A histidine on a β-strand, with acidic and basic side chains nearby, marked the site where a nanobody met its target, a SnoaL-like domain-containing protein from Enterobacterales. All structures and all changes in binding described here were computed, and none was checked by experiment.

Target sequence: MLALAWYKYVFSVNSEYKNIMDKQDIAVAEKWFEEFWEKGNASIVDELAIDKVLLCYPLTGKLSGKEALKEKILAFHRVFTRSHFELVDKCVGDDKVVARWQASATYTGKFGDLPEAKDKKIKFSGISILQIVDGKVVVDRGEEDRLAILQQIASQTVP

Starting nanobody: DVQLVESGGGLVQPGGSLRLSCAYSGSTSRILDMDWYRQAPGKERELVAGISIYGGGYADSTNYADSVKGRFTISRDSAKNTVYLQMNSLKPEDTAVYYCNADYGFDPNDPDYWGQGTQVTVSS

Folding the sequences together gives this model.
Amino acid sequence: MLALAWYKYVFSVNSEYKNIMDKQDIAVAEKWFEEFWEKGNASIVDELAIDKVLLCYPLTGKLSGKEALKEKILAFHRVFTRSHFELVDKCVGDDKVVARWQASATYTGKFGDLPEAKDKKIKFSGISILQIVDGKVVVDRGEEDRLAILQQIASQTVP
Amino acid sequence: DVQLVESGGGLVQPGGSLRLSCAYSGSTSRILDMDWYRQAPGKERELVAGISIYGGGYADSTNYADSVKGRFTISRDSAKNTVYLQMNSLKPEDTAVYYCNADYGFDPNDPDYWGQGTQVTVSS
């Protein structure tokens, strides 16, 4: 009985610590999506990322460093205007937050190897795996539904 | 489902002003953007102006067709579920049926919602 009570106490303390760290990591990921991806607030990189932060998506390519991320997100928002992001599912494990998200934007201009278009409403989804260590984003990598983006850019969806 | 009702169209002389209103109702929580389109006779429908609704951000994000920048202003009143298009310095080429559109949901297969349109005529 005493040994079992001690085991339950140690387990409870470890579980509470893990839950607190998971909530903190989720909060960082949520703020990152809201400020970096949705709002295009490049200065959030100074607050929430490490110096050698990695960004890696098919859409953005592979980039490292705060200044590279700032330049990329500004370029993204010049073309993907009125962007909206919704995190639909989240799970956390170890030092990673996995988020399945949905996005909307008005595509005007040319981004990377995507075709040029004007005023194209696009909706796409993806999955991101953020590595968060000590409250800082170390890696933001993922996959987006690039085919959906290409199909909507090419479509003639005039009502 | 979302319902859109435009008002404020009419006949105006060149250089005049009109203010269009679009009242939206129904299941409005998933409206991402509200847009104004216009269609002149024999032409394709074109985007005139748009404004973000979803997310409740700090400032409304807007965009405009090049042909109306500086003359038209899109705005909203969230308390009244209404979007406005203030049209100043109107020109004959602004003559068209103006449609309100709700960009709804994050799925490409979500329905588009359209108003019935309101006629704007700019002529002497």

Numbering runs sequentially along each chain, without an antibody scheme. Every mutation was in the nanobody, and each variant was compared with the parent sequence, the best design up to that point.

## Variant 1: positions 50 and 106

G50->Y/F106->Q gave a far lower predicted affinity. In CDR3, F106 had packed against the target's strand residues H84, F85, E86, Q102, A103 and S104, while G50 in CDR2 only grazed target R82. The variant had no reliable pose, so either the polar glutamine or the bulky tyrosine could have been responsible.

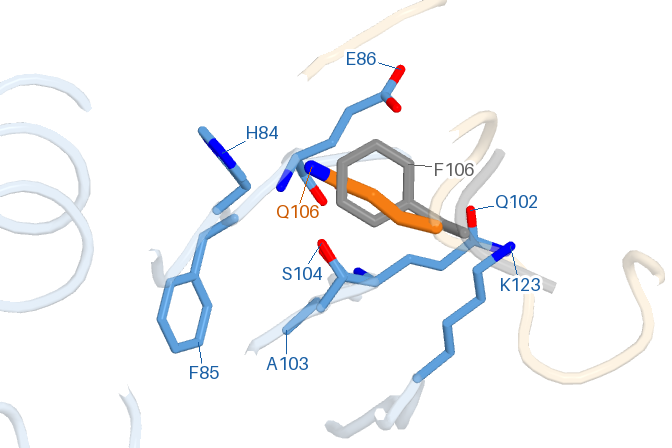
F106->Q beside target H84 to E86 and Q102 to S104, with the old side chain gray, the new one orange and target residues blue. Dashes in these pictures mark polar contacts in a single prediction; the description keeps to bonds found in a majority of the models.

## Variant 2: positions 50 and 54

With G50->T/Y54->G, predicted affinity fell steeply, and no binding mode was established. Glycine removed the CDR2 ring that had rested on target H84, while threonine added a branched side chain where there had been none.

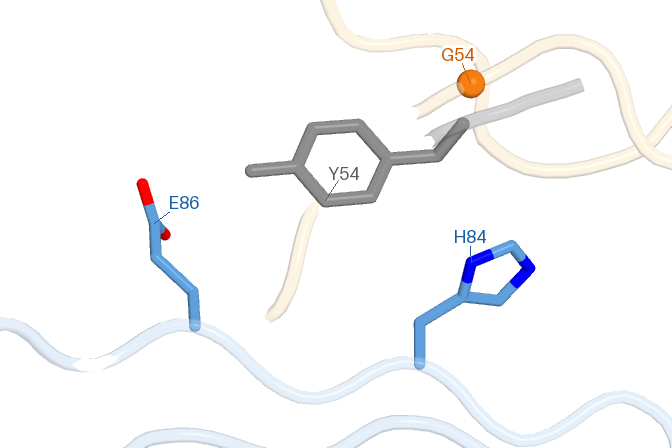
Y54->G near target H84 and E86.

## Variant 3: positions 54 and 106

Predicted affinity was lower for Y54->F/F106->W. F54 still lay against target H84. W106 hydrogen-bonded to target E86 but no longer packed on F85, and nanobody R30 lost its salt bridge to E86. The larger indole may have fitted the strand surface less well, although the missing tyrosine hydroxyl could also have mattered.

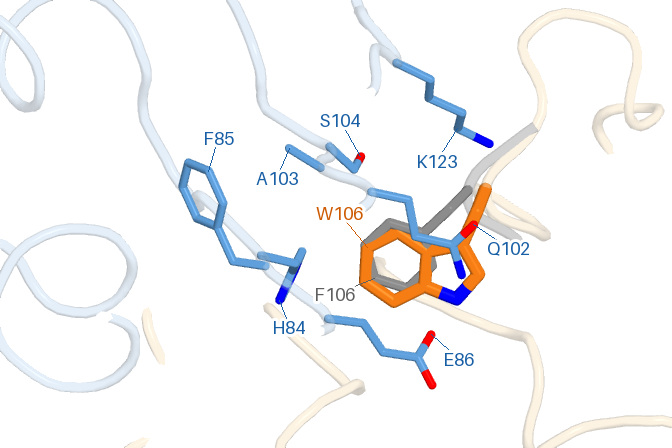
F106->W against target H84 to E86 and Q102 to S104.

## Variant 4: positions 32 and 50

L32->M/G50->L lowered predicted affinity sharply and left the pose unresolved. L32 in CDR1 had bonded to target H84 through its backbone, which methionine could in principle also do. Tyrosine, threonine and now leucine at position 50 had all accompanied the same result, suggesting little room there.

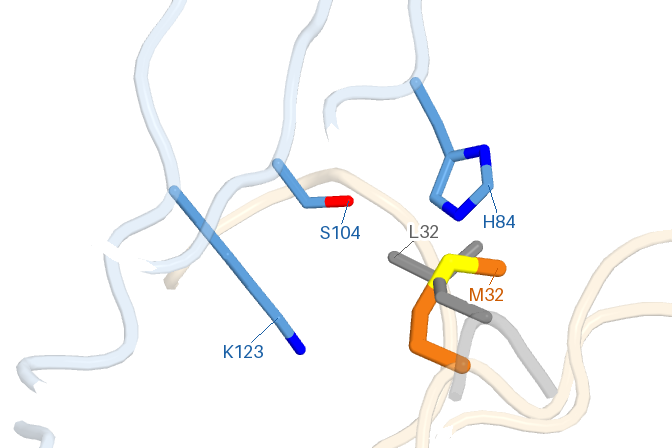
L32->M near target H84, S104 and K123.

## Variant 5: positions 50 and 105

G50->Q/G105->D likewise had a much lower predicted affinity and no dependable pose. The backbone of G105 had hydrogen-bonded to target K123. Aspartate might complement a lysine, but it also restricts the backbone more than glycine does. Position 50 remained suspect, though it was never changed alone.

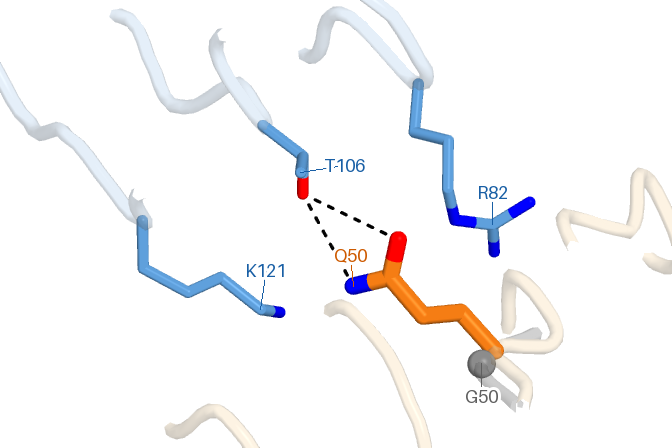
G50->Q near target R82, T106 and K121.

## Variant 6: positions 106 and 108

A large drop in predicted affinity followed F106->D/P108->N. The parent's F106 had covered the target strands, and P108 had leaned on target K123. The complex could not be modelled with confidence, plausibly because a carboxylate near target E86 replaced the ring while CDR3 lost a stiffening proline.

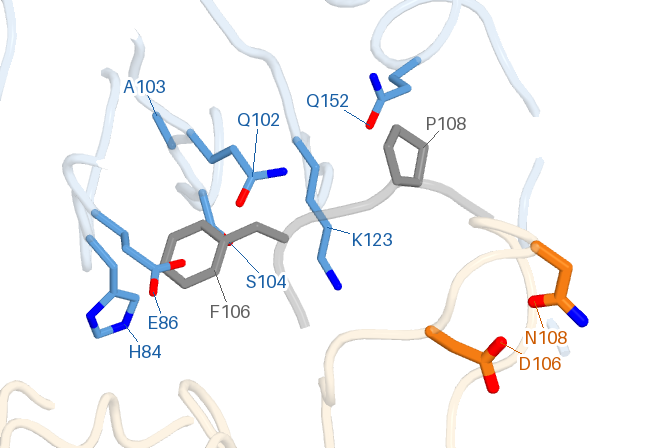
F106->D/P108->N, laid onto the earlier design's pose, near target E86, Q102, K123 and Q152.

## Variant 7: positions 54 and 57

Y54->R/G57->S raised predicted affinity and became the parent sequence. Where tyrosine had packed on target H84, arginine hydrogen-bonded to the backbone of target F85 and brought positive charge near E38 and E86. Position 57 made no lasting contact before or after, and a framework contact between nanobody R45 and target P159 disappeared. R54 was the likelier source of the gain, though serine might have shaped CDR2.

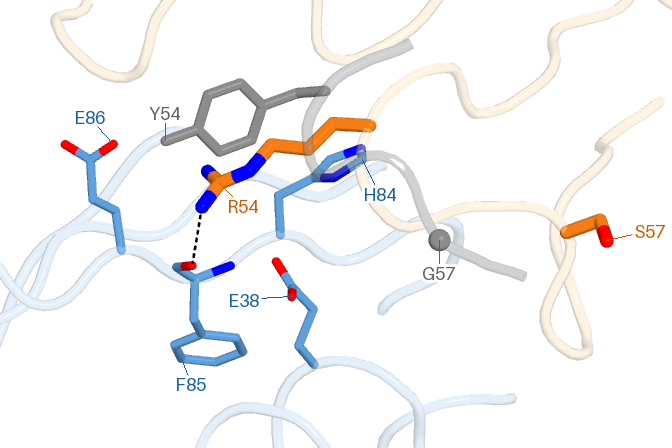
Y54->R/G57->S near target E38, H84, F85 and E86.

## Variant 8: positions 32 and 58

Predicted affinity was essentially unchanged by L32->I/Y58->K, and the parent was kept. I32 packed on target H84 and S104 but lacked the backbone bond to H84. Y58 had lain against target K39, whereas K58 bonded to the backbones of target E38 and S83. Nanobody S52 and S57 gained hydrogen bonds, but the R30 salt bridge and the F106 contact with target F85 were lost. Gains and losses apparently cancelled.

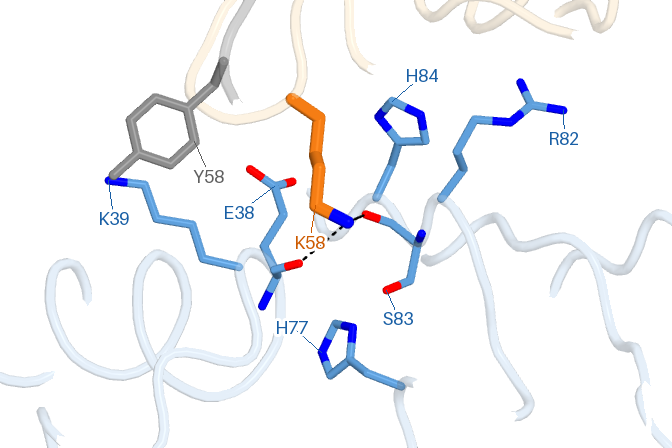
Y58->K near target E38, K39, S83 and H84, with the old binder laid onto the new pose.

## Variant 9: positions 106 and 107

For F106->M/D107->E, predicted affinity was far lower. Methionine kept most of the ring's partners but missed target S104. D107 had only brushed target K123, while E107 hydrogen-bonded to Q102. Salt bridges from nanobody R30 to target E86 and from nanobody D33 to target K121 were lost. A flexible chain may have been a poor substitute for a flat ring, even though both are hydrophobic.

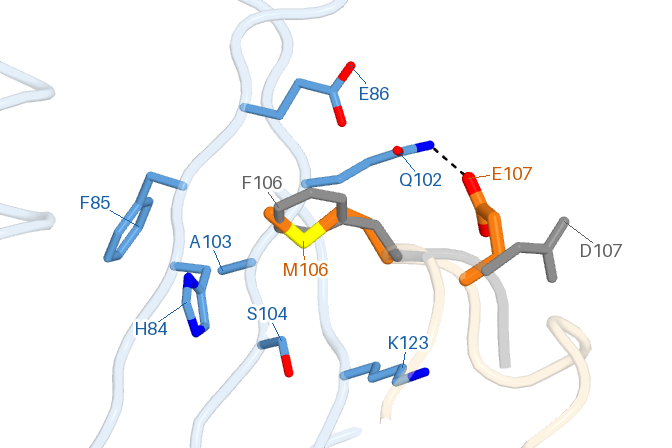
F106->M/D107->E near target H84, Q102, S104 and K123.

## Variant 10: positions 32 and 35

L32->M/D35->E came out lower in predicted affinity. M32 preserved the contacts with target H84, and E35 in CDR1 still paired with target R82 and K121. That lysine exchanged nanobody D33 for N101 and D112 as partners. The longer acid may have disturbed this network, but the contacts did not clearly explain the decline.

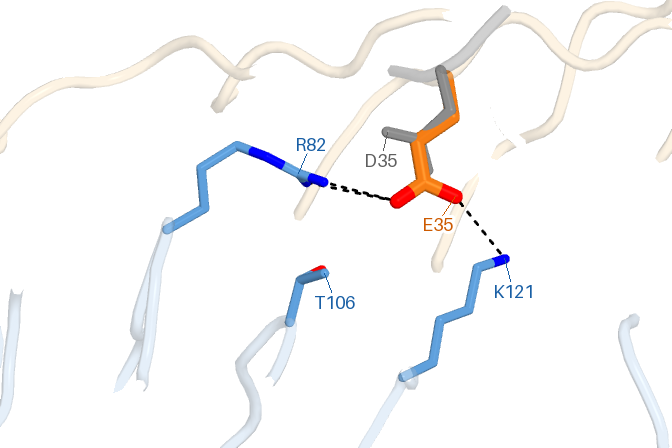
D35->E near target R82, T106 and K121.

## Variant 11: positions 35 and 104

D35->H/Y104->F reduced predicted affinity greatly. F104 retained the backbone bond to target K123, but H35 lost the salt bridges to target R82 and K121. New bonds from the nanobody backbone to R82 did not compensate, and R30 lost its pairing with target E86. Removing an acid from between basic residues was the most plausible cause.

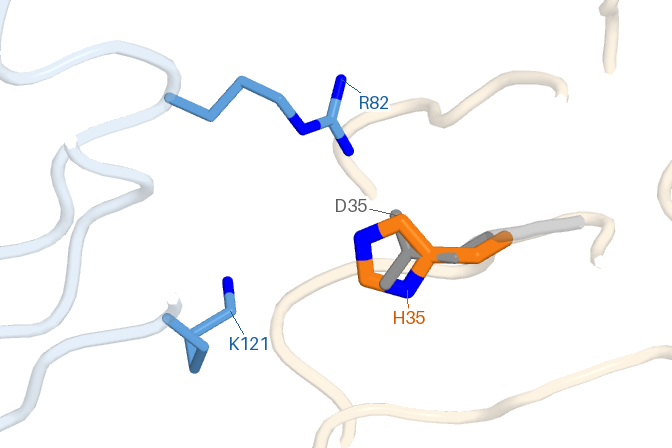
D35->H near target R82 and K121.

## Variant 12: positions 30 and 106

Predicted affinity was much lower with R30->K/F106->S, for which no credible pose emerged. Lysine preserved the charge with which R30, in CDR1, had engaged target E86. Serine could cover little of the surface beneath F106, making it the stronger suspect, in line with the glutamine and aspartate variants.

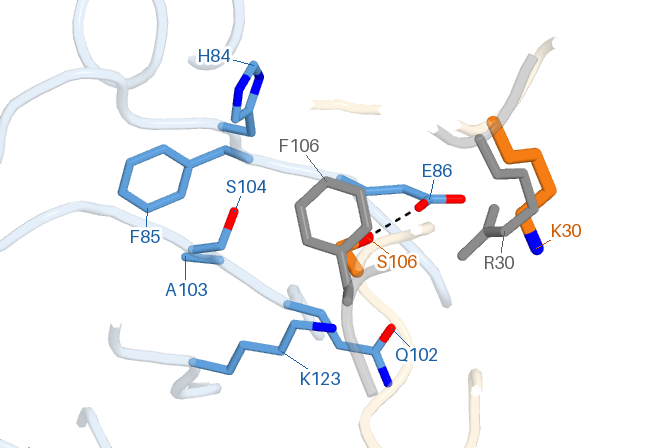
R30->K/F106->S near target H84, E86, Q102 and S104.

## Variant 13: positions 33 and 51

D33->E/I51->K brought a steep fall in predicted affinity. E33 kept the salt bridge to target R82 and the hydrogen bond to H84, but not the bridge to K121. K51 lost isoleucine's faint contact with R82, and nanobody R30 parted from target E86. These shifts seemed small for such a fall. Isoleucine at this position commonly packs into the nanobody's own fold, which a lysine could have unsettled.

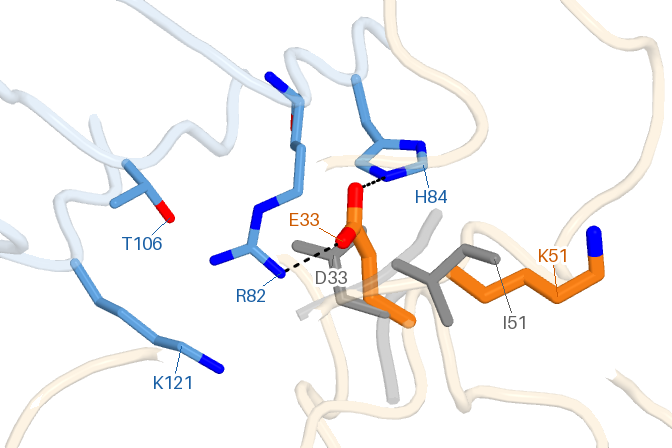
D33->E/I51->K near target R82, H84 and K121.

## Variant 14: positions 55 and 103

G55->A/D103->S left predicted affinity about level and was not retained. A55 lost a marginal contact with target K39. In CDR3, D103 had formed salt bridges with target K121 and K123, whereas serine only hydrogen-bonded to K121. Nanobody N101 and D112 engaged K121 as D33 released it. A negative charge at position 103 therefore appeared dispensable.

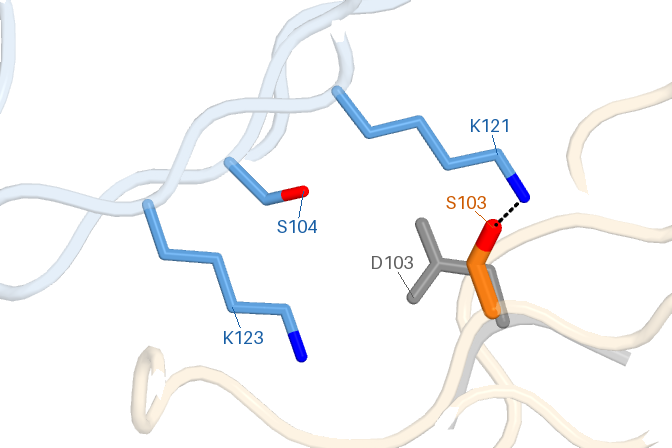
D103->S near target S104, K121 and K123.

## Variant 15: positions 58 and 103

Predicted affinity was higher for Y58->R/D103->V, which became the new parent sequence. R58 packed on target K39, as tyrosine had. V103 traded the salt bridges for packing on target K121, which also lost its bridge to nanobody D33. Lysine has a long hydrocarbon stem, and covering it may have been worth more than exposed ion pairs that compete with water. Neither mutation was tested alone, so the credit could not be divided.

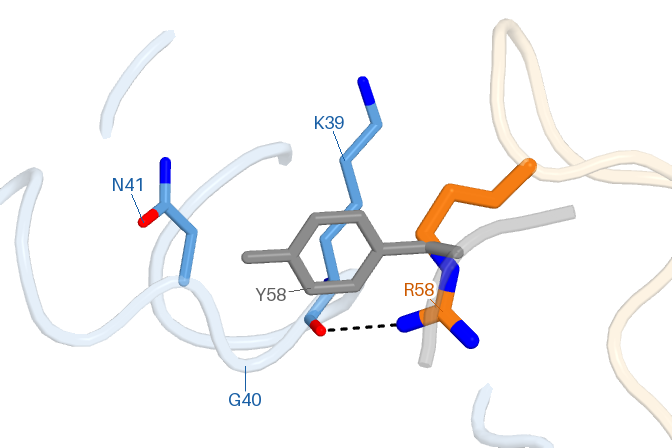
Y58->R near target K39, G40 and N41.

## Variant 16: positions 58 and 103

R58->S/V103->Y had a lower predicted affinity. Serine scarcely reached target K39, while tyrosine packed on both K121 and K123. Nanobody D33 regained its bridge to K121, and framework residues made new polar contacts, to no net benefit. Position 58 may have needed a long side chain, or position 103 a compact one.

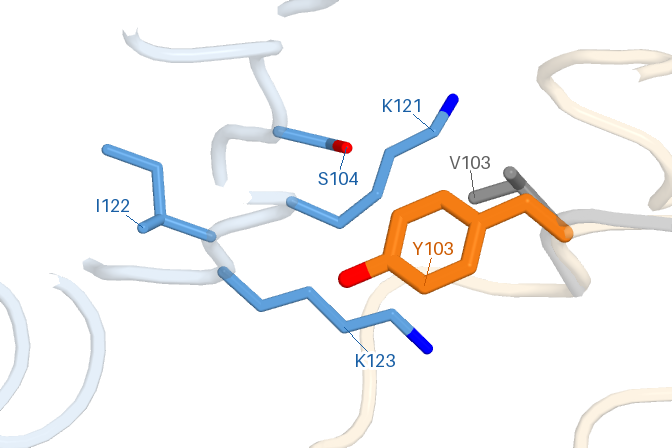
V103->Y near target S104, K121, I122 and K123.

## Variant 17: positions 33 and 58

With D33->Y/R58->Q, predicted affinity was far lower. Y33 packed on target R82 and bonded to its backbone, but gave up the salt bridge and the hydrogen bond to H84. Q58 made no stable contact. Nanobody R54 also lost a salt bridge to target E38 and its bond to the F85 backbone, so the disruption seemed to extend beyond the mutated positions.

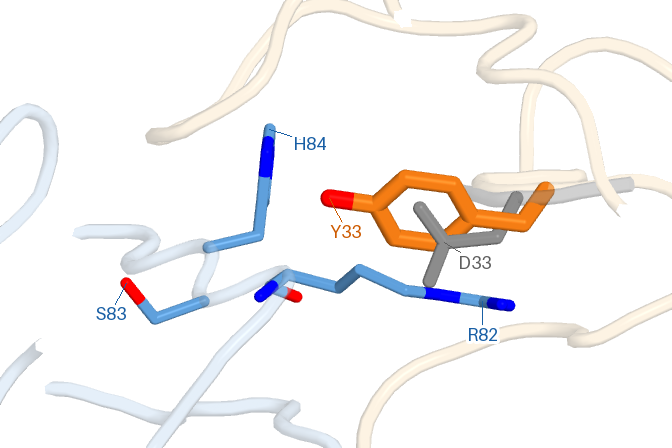
D33->Y near target R82, S83 and H84.

## Variant 18: positions 57 and 108

S57->Y/P108->H lowered predicted affinity. S57 had only skimmed target K39, whereas tyrosine packed on E34 and K39. H108, however, barely reached target K123 and Q152, where proline had sat against K123. Losing that packing and proline's rigidity may have outweighed the new CDR2 contacts.

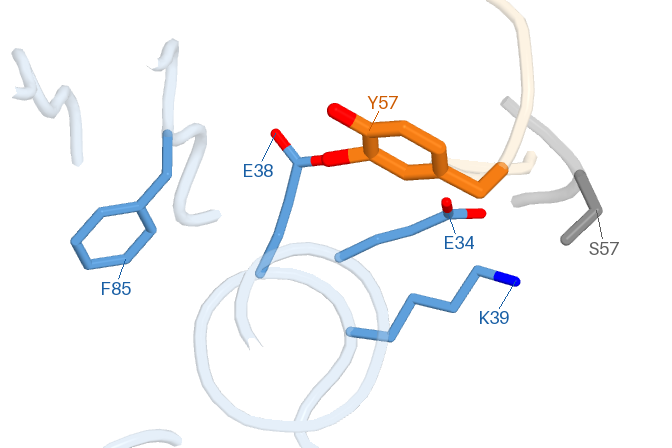
S57->Y near target E34, E38 and K39.

## The resulting design

The best design was variant 15, carrying Y54->R/G57->S/Y58->R/D103->V. Its predicted affinity was far higher than that of the starting nanobody, and its interface was modelled with moderate confidence.

Final nanobody: DVQLVESGGGLVQPGGSLRLSCAYSGSTSRILDMDWYRQAPGKERELVAGISIRGGSRADSTNYADSVKGRFTISRDSAKNTVYLQMNSLKPEDTAVYYCNAVYGFDPNDPDYWGQGTQVTVSS

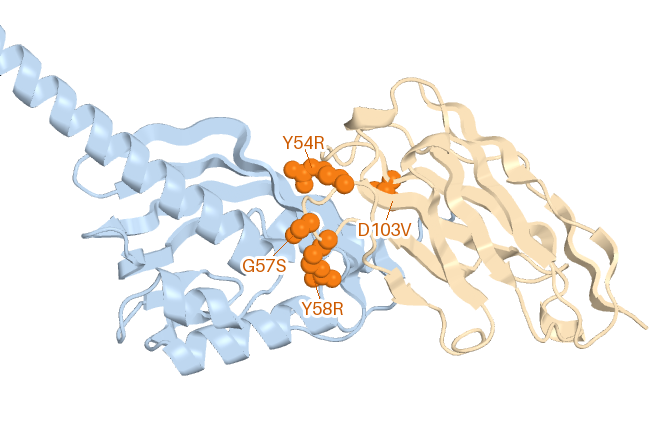
The whole final complex, with the target pale blue, the nanobody pale orange and side chains that differ from the start as orange spheres.

The predictions favored a phenylalanine at nanobody position 106, lying across target H84 to E86 and Q102 to S104. They favored short acids in CDR1, with D33 engaging target R82 and H84, and D35 pairing with R82 and K121. Arginine suited position 54, where it finally bridged target E38 and E86, packed on H84 and bonded to the F85 backbone. The target's lysines were also met by packing: R58 on K39, V103 on K121 and P108 on K123, which the backbone of Y104 and G105 also held.

The predictions disfavored any tested side chain at position 50, any tested replacement of F106 or P108, and lengthening or removing the acids at positions 33 and 35. Because mutations always came in pairs, these preferences remained inferences, best supported where several different substitutions agreed.